Engineer: The target is the iron-dependent repressor and activator IdeR from Mycobacterium, possibly just one domain of it: MGPEPGADDANLVRLTELPAGSPVAVVVRQLTEHVQGDIDLITRLKDAGVVPNARVTVETTPGGGVTIVIPGHENVTLPHEMAHAVKVEKV

The starting binder is this nanobody: QVQLVESGGGSVQAGGSLRLSCAASGNTSSVDSMGWFRQGPGKEREGVASIILVYNLRYYTDSVKGRFTISQDNAKNTIYLQMNSLKPEDTAMYFCAGTEGFIGKEPRPSEFDYWGRGTQVTVSS

Predicted structure:
């Protein structure tokens, strides 16, 4: 693995596993390997600032999607399938 | 303006292991994907493994899955190829490559901009 120090797979949850109802502060750690070959998704995440060690605020949307708020970027809403591919660590 | 230098090649008996390294220098922050390619005698250069560096997302050609592992050390601007259970058909010149884009599952030589000079791997029976 080449991630920043402090990342640990045992402490990671998917964006879709975060509690609904309130914004949650998290640190982005990994994408799952299920996204292999989905270059459009990977590019969208990179462009939105969803990269390892980014600190973001996350809200669940109706329908199971996730909205990511990153300072300096427009808000990004991911449908469930895309949000499921992103692993984070709670602050 | 990216330079790639491979090392770690050599001769081993079938079933053995080797670890290749590729150190990148120059404008390395512009490199989004890196990979390993190989070219056997009389054969076309083929992709072996690739990695999208920012996400550590890795891809392998079918013939090496389970035997080879690509990895990275971001602090050293270096990628590795751990080659286990080597077979005579793995004999080839191995090349490190890099590019300014995300590469899908099946890396092809035409997609990569920067190339090392290669390191020879020879696997004897």
């Amino acid at each position: 693995m080449g991630p920043e120090p402090g990342a640990d797979d045992a402490n990671l949850v998917r964006l879709t596993e975060l509690p609904a109802g309130s914004p949650v502060a998290v640190v982005v750690r990994q994408l799952t390997e299920h996204v292999q070959g989905d270059i459009d998704l990977i590019t969208r995440l990179k462009d939105a600032g969803v990269v390892p060690n980014a600190r973001v605020t996350v809200e669940t949307t109706p329908g199971g999607g996730v909205t990511i708020v990153i300072p300096g970027h427009e808000n990004v809403t991911l449908p469930h399938e895309m949000a499921h591919a992103v692993k984070v660590e709670k602050v | 303006q990216v330079q790639l230098v491979e090392s770690g090649g050599g001769s081993v008996q079938a079933g053995g292991s080797l670890r290749l390294s590729c150190a990148a220098s120059g404008n390395t922050s512009s490199v989004d994907s890196m990979g390993w390619f190989r070219q056997g005698p009389g054969k076309e250069r083929e992709g072996v493994a690739s990695i999208i560096l920012v996400y550590n997302l890795r891809y392998y050609t079918d013939s090496v899955k389970g035997r080879f592992t690509i990895s990275q050390d971001n602090a050293k601007n270096t990628i590795y190829l751990q080659m286990n259970s080597l077979k005579p058909e793995d004999t080839a010149m191995y090349f490190c490559a890099g590019t300014e884009g995300f590469i899908g599952k099946e890396p092809r030589p035409s997609e990569f901009d920067y190339w090392g000079r290669g390191t020879q791997v020879t696997v004897s029976s």

Where does it sit?

Analyst: All structures and binding outcomes here are model predictions, not measurements. Numbering runs sequentially along each chain, with no antibody scheme. The site includes the target's helical Val35, Gln36, Ile39, Ile42, Thr43 and Lys46, with Leu31 on a strand and Val50, Val51 and Pro52 in a loop. The nanobody meets it with Val54, Tyr55, Leu57, Arg58 and Tyr59 in CDR2, and Phe102 in CDR3.

Engineer: What does N56A+F102W do to the starting design?

Analyst: It ranks far worse. Asn56 in CDR2 has no steady target contact, while Phe102 lies against the target's Ile39, Ile42, Thr43 and Lys46. With both mutations, the model cannot place the binder reliably. Tryptophan may be too bulky, or asparagine may help shape the loop, but this round cannot separate them.

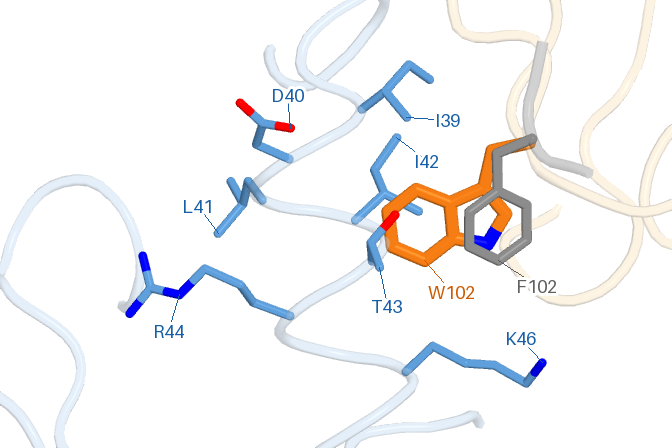
F102W laid onto the earlier design's pose near target Ile39, Ile42, Thr43 and Lys46, with the old side chain gray, the new one orange and target residues blue. Dashes in these pictures mark polar contacts in a single prediction; the text goes by what most predictions agree on, which may be fewer bonds.

Engineer: And D32Y, in the binder's CDR1?

Analyst: The calculation strongly disfavors it. Asp32 only grazes the target's Lys46, yet with tyrosine no dependable pose emerges. Replacing a small acid with a large neutral ring probably costs an attraction to that lysine, and may crowd it.

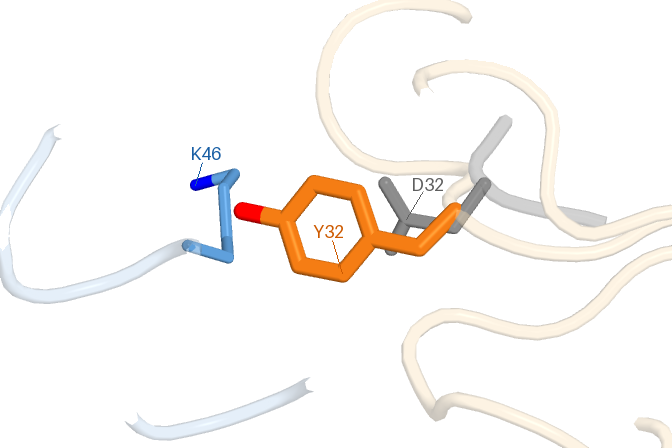
D32Y beside the target's Lys46.

Engineer: How about I103V in CDR3?

Analyst: The ranking is essentially unchanged. Isoleucine and valine both just brush the target's Ile39, so the missing methyl group seems to matter little. The binder's Leu57 picks up a contact with target Glu33, to no evident benefit. We keep the starting design.

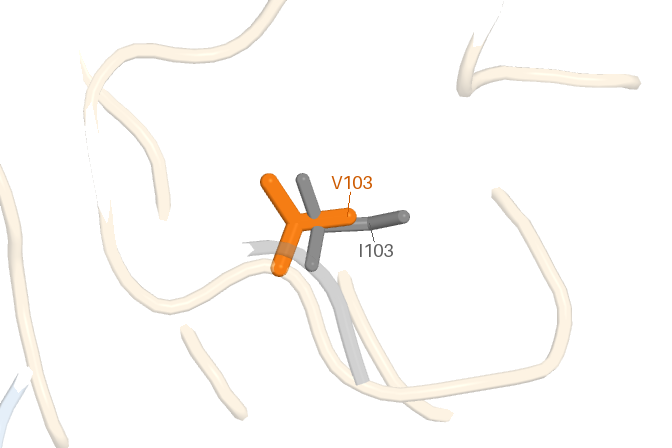
I103V, with no target residue near enough to be drawn.

Engineer: What comes of I52V+Y59L, both in CDR2?

Analyst: That pair ranks worse. Before the change, Ile52 skims the target's Ile39 and Ile42, and Tyr59 rests on its Gln36. Afterward the binder's position is uncertain. Both side chains shrink, which could loosen the fit, but neither can be singled out.

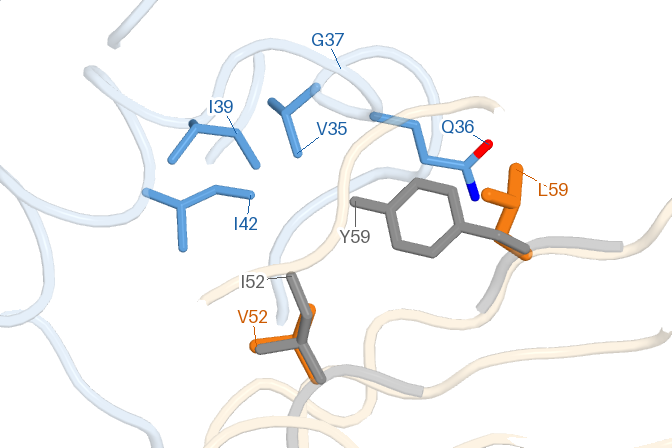
I52V+Y59L near target Val35, Gln36, Ile39 and Ile42.

Engineer: What about F102L?

Analyst: It ranks better and becomes the working design. Leucine gives up phenylalanine's contact with target Ile39 but keeps Ile42, Thr43 and Lys46. Meanwhile the binder's Ile52 settles against target Ile42, Leu57 reaches Gln36, and Tyr59 gains a hydrogen bond to the Gln36 backbone. My inference is that a smaller hydrophobic side chain in CDR3 lets CDR2 sit more snugly on the helix.

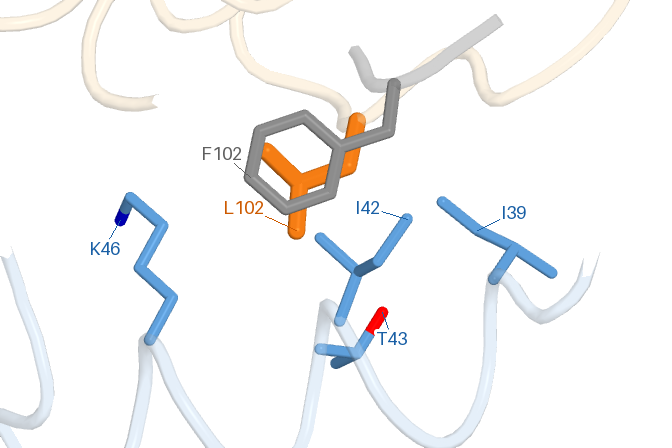
F102L among target Ile39, Ile42, Thr43 and Lys46.

Engineer: With Leu102 in place, how does Y59S fare?

Analyst: The calculation disfavors it. Tyr59 both leans on target Gln36 and hydrogen bonds to its backbone, whereas serine hardly reaches it. The binder's Ile52 and Leu57 also lose target Ile42, and new contacts from Leu57 to target Leu31 and Lys105 to target Gln36 do not compensate. Serine keeps a hydroxyl, but apparently on too short a side chain.

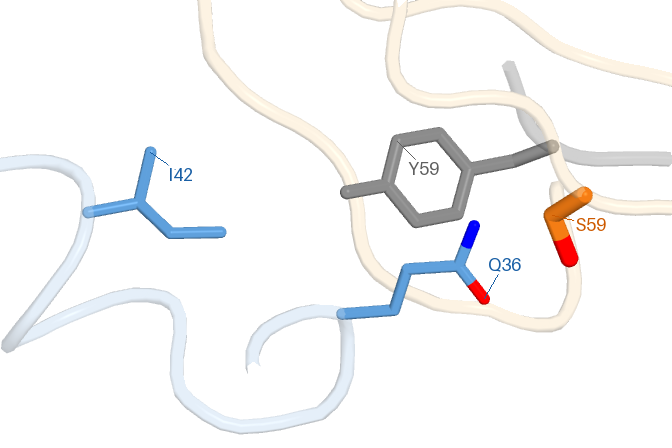
Y59S near target Gln36 and Ile42.

Engineer: And G104H, in CDR3?

Analyst: It ranks worse than the working design. Gly104 lightly touches target Gln36 and Ile39, while histidine presses against Gly37 and Ile39. However, the binder's Leu57 and Tyr59 both lose Gln36, hydrogen bond included. The added side chain seems to make its own contacts at CDR2's expense.

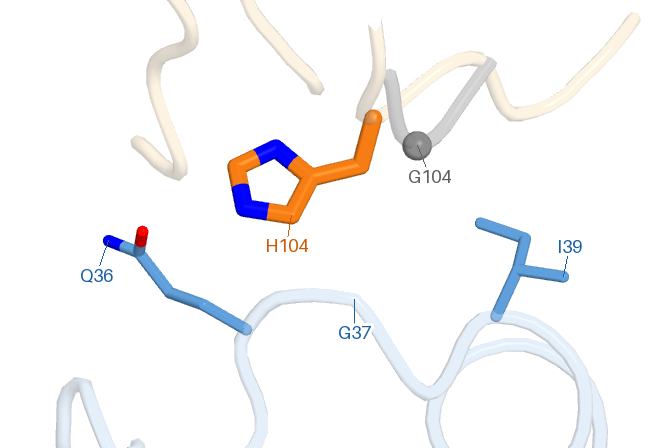
G104H near target Gln36, Gly37 and Ile39.

Engineer: What happens with D32S+V54P?

Analyst: This variant ranks far worse. In the working design, Asp32 forms a salt bridge with target Lys46, which serine only grazes. At binder position 54, valine rests on target Val51, whereas proline lies against Lys46. Losing the charge pair is a plausible cost, but proline also constrains the CDR2 backbone, and either could be responsible.

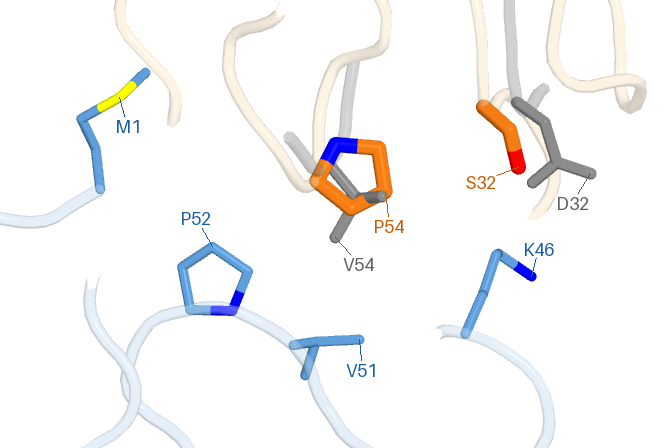
D32S+V54P near target Lys46, Val51 and Pro52.

Engineer: How does L53D+G104V come out?

Analyst: It is heavily disfavored by the calculation. Leu53 in CDR2 has only a glancing contact with target Met1, as Gly104 does with Gln36 and Ile39, and the variant has no reliable pose. Those faint contacts explain little. The new charge might disturb CDR2, or valine might crowd the helix.

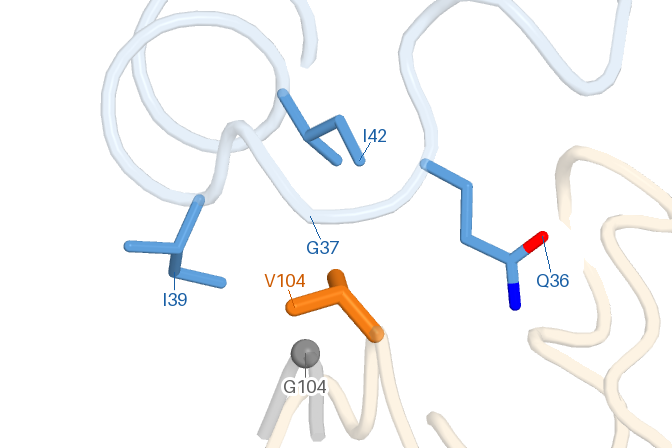
G104V near target Gln36, Gly37, Ile39 and Ile42.

Engineer: What about Y59L by itself?

Analyst: It ranks worse. Leucine still lies against target Gln36, but its side chain cannot hydrogen bond to that residue's backbone. The binder's Leu57 also trades target Ile42 for Leu31, as it does with Ser59. Hydrophobic contact alone appears insufficient at position 59.

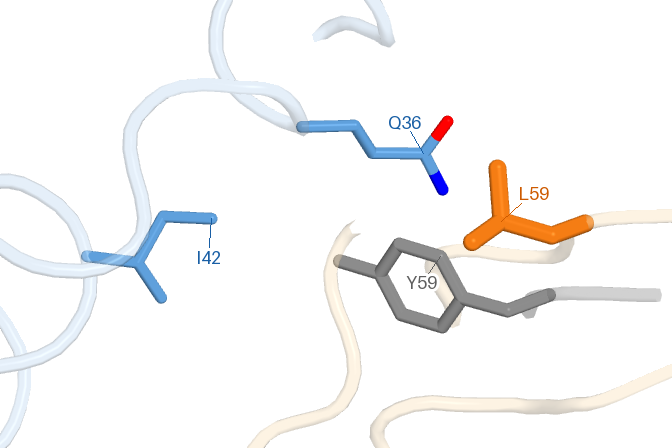
Y59L near target Gln36 and Ile42.

Engineer: And L57Y?

Analyst: The calculation disfavors it by a wide margin. Leu57 nestles against target Val35, Gln36 and Ile42, a largely nonpolar patch, and with tyrosine the model finds no convincing placement. The ring's size or its polar hydroxyl could be the difficulty.

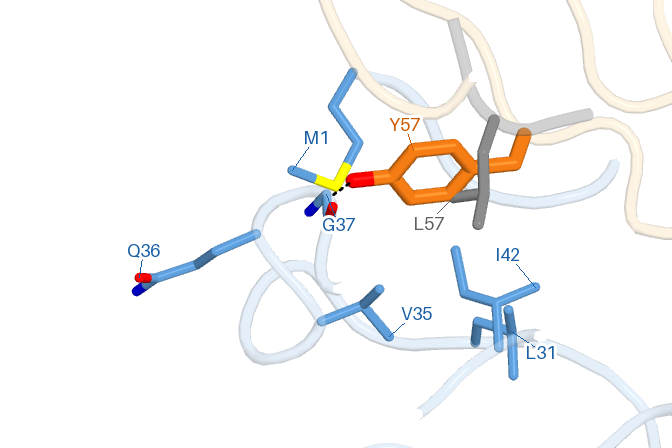
L57Y near target Leu31, Val35, Gln36 and Ile42.

Engineer: What does G104L do?

Analyst: It ranks worse. Leucine turns glycine's light touch on target Gln36 into real packing, and the binder's Leu57 gains target Leu31. But Leu57 loses Gln36, Tyr59 loses its hydrogen bond there, and Ile52 leaves target Ile42. Histidine and leucine differ chemically yet both disrupt CDR2 contacts, which suggests that position 104 has little room, or needs glycine's flexibility.

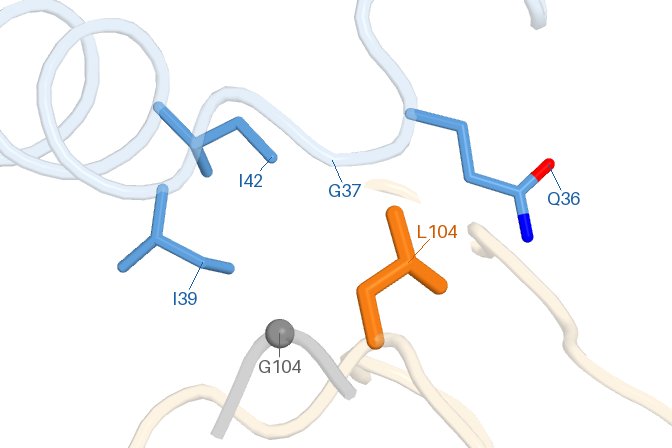
G104L near target Gln36, Gly37, Ile39 and Ile42.

Engineer: How about L57F+G101R?

Analyst: The calculation favors it, so both mutations join Leu102 in the working design. Phe57 retains leucine's contacts with target Val35, Gln36 and Ile42 and adds Leu31, spanning the nonpolar patch from helix to strand. Binder position 101 in CDR3 has no lasting target contact as glycine or arginine. The contacts point toward phenylalanine, but neither mutation appears alone, and arginine could act through loop shape or charge.

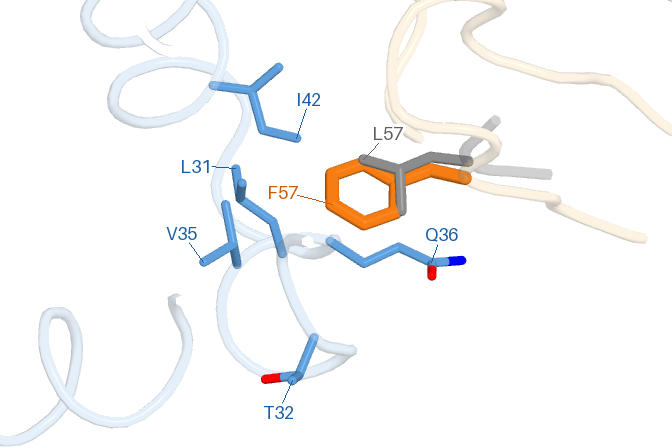
L57F near target Leu31, Val35, Gln36 and Ile42.

Engineer: On that background, what does Y59E give?

Analyst: A design that ranks far worse. Glutamate does hydrogen bond to target Gln36, but tyrosine's packing and its bond to the backbone are gone. Target Ile42 loses the binder's Ile52 while gaining Leu102. Taken with serine and leucine, this suggests that position 59 needs both a broad surface and a well-placed donor. A negative charge may also be unwelcome there.

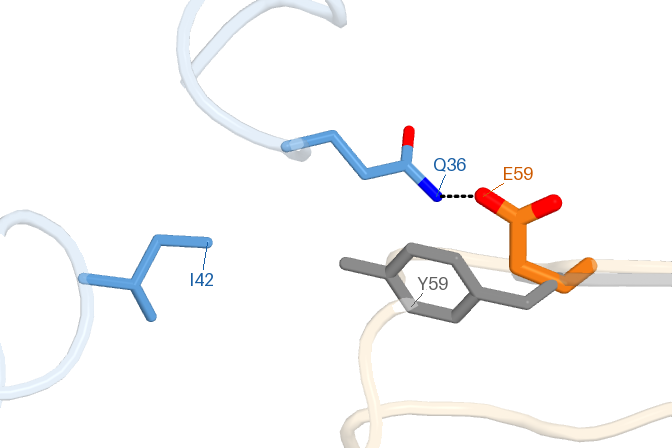
Y59E near target Gln36 and Ile42.

Engineer: And Y55N+G104S?

Analyst: The pair is strongly disfavored, and its pose is unresolved. Tyr55 packs against target Leu31, Ile42, Lys46, Val51 and Pro52, and hydrogen bonds to the backbones of Lys46 and Val50. Asparagine is probably too short and polar to replace it. Serine also adds a side chain where Gly104 skirts target Gln36 and Ile39, so it may contribute.

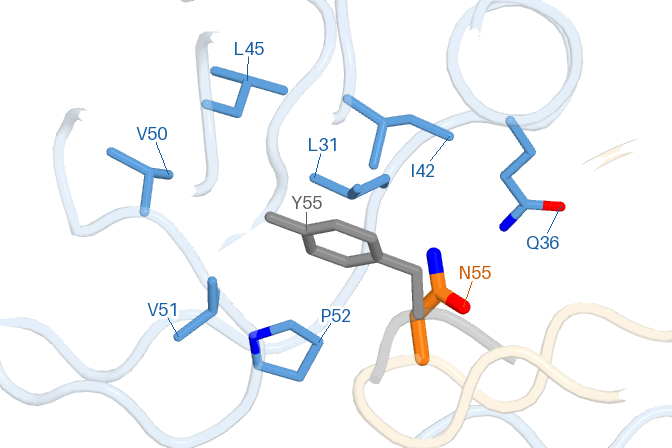
Y55N near target Leu31, Ile42, Val50, Val51 and Pro52.

Engineer: What if the only mutation is Y55L?

Analyst: That ranks far worse too, again without a trustworthy pose. Leucine is hydrophobic, but it lacks the ring that fills the space between the target's helix and loop, and the hydroxyl that can bond to their backbone. This isolates Tyr55 as important, though it does not separate shape from hydrogen bonding.

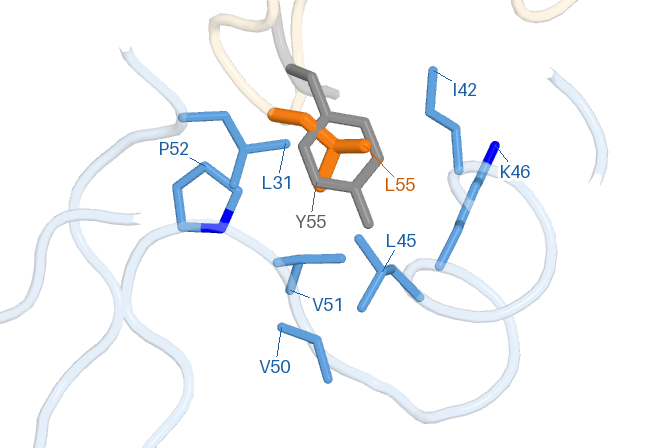
Y55L near target Leu31, Ile42, Lys46, Val50, Val51 and Pro52.

Engineer: What is the effect of F57Y?

Analyst: The calculation disfavors it sharply. Phe57 covers target Leu31, Val35, Gln36 and Ile42, and adding just a hydroxyl leaves the model unable to settle on a placement. Tyrosine now fares badly against both leucine and phenylalanine. Since a ring is accepted, the hydroxyl likely either clashes or is buried without a partner.

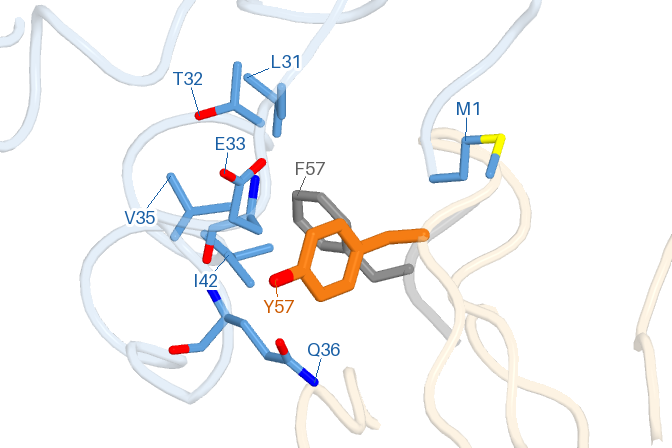
F57Y near target Leu31, Val35, Gln36 and Ile42.

Engineer: Which design comes out on top?

Analyst: The one carrying L57F+G101R+F102L, which ranks far better than the start, although its predicted interface is only moderately confident: QVQLVESGGGSVQAGGSLRLSCAASGNTSSVDSMGWFRQGPGKEREGVASIILVYNFRYYTDSVKGRFTISQDNAKNTIYLQMNSLKPEDTAMYFCAGTERLIGKEPRPSEFDYWGRGTQVTVSS

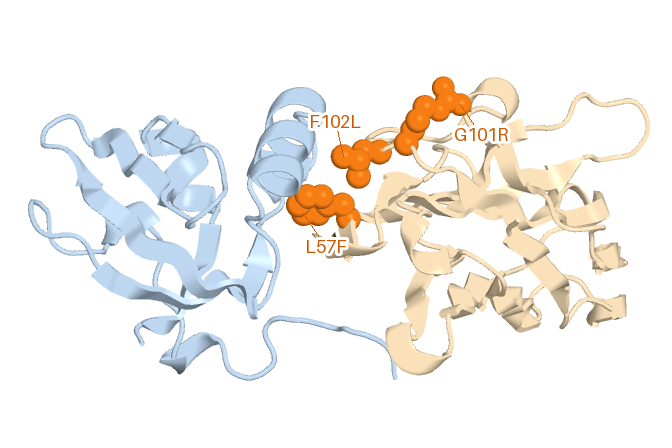
The whole final complex, with the target pale blue, the binder pale orange and the side chains that differ from the start as orange spheres.

Engineer: So what does this target want from a binder?

Analyst: The predictions favor an interface carried mainly by CDR2. Tyr55 sits between the target's helix and loop, bonding to the backbones of Lys46 and Val50. Position 57 suits a nonpolar side chain over target Leu31, Val35 and Ile42, with phenylalanine in the top design, alongside an Arg101 of unknown contribution. Tyr59 supplies both packing and a hydrogen bond at target Gln36, which the backbone of Arg58 also engages. Ile52 and Val54 add hydrophobic contacts, though neither is changed alone.

Outside CDR2, the predictions favor Asp32 opposite target Lys46, leucine over phenylalanine at 102 against target Thr43 and Lys46, and glycine at 104, while position 103 tolerates isoleucine or valine. They argue against tyrosine at 32 or 57, smaller replacements for Tyr55 or Tyr59, and bulk at 104, where new contacts displace those that CDR2 already makes.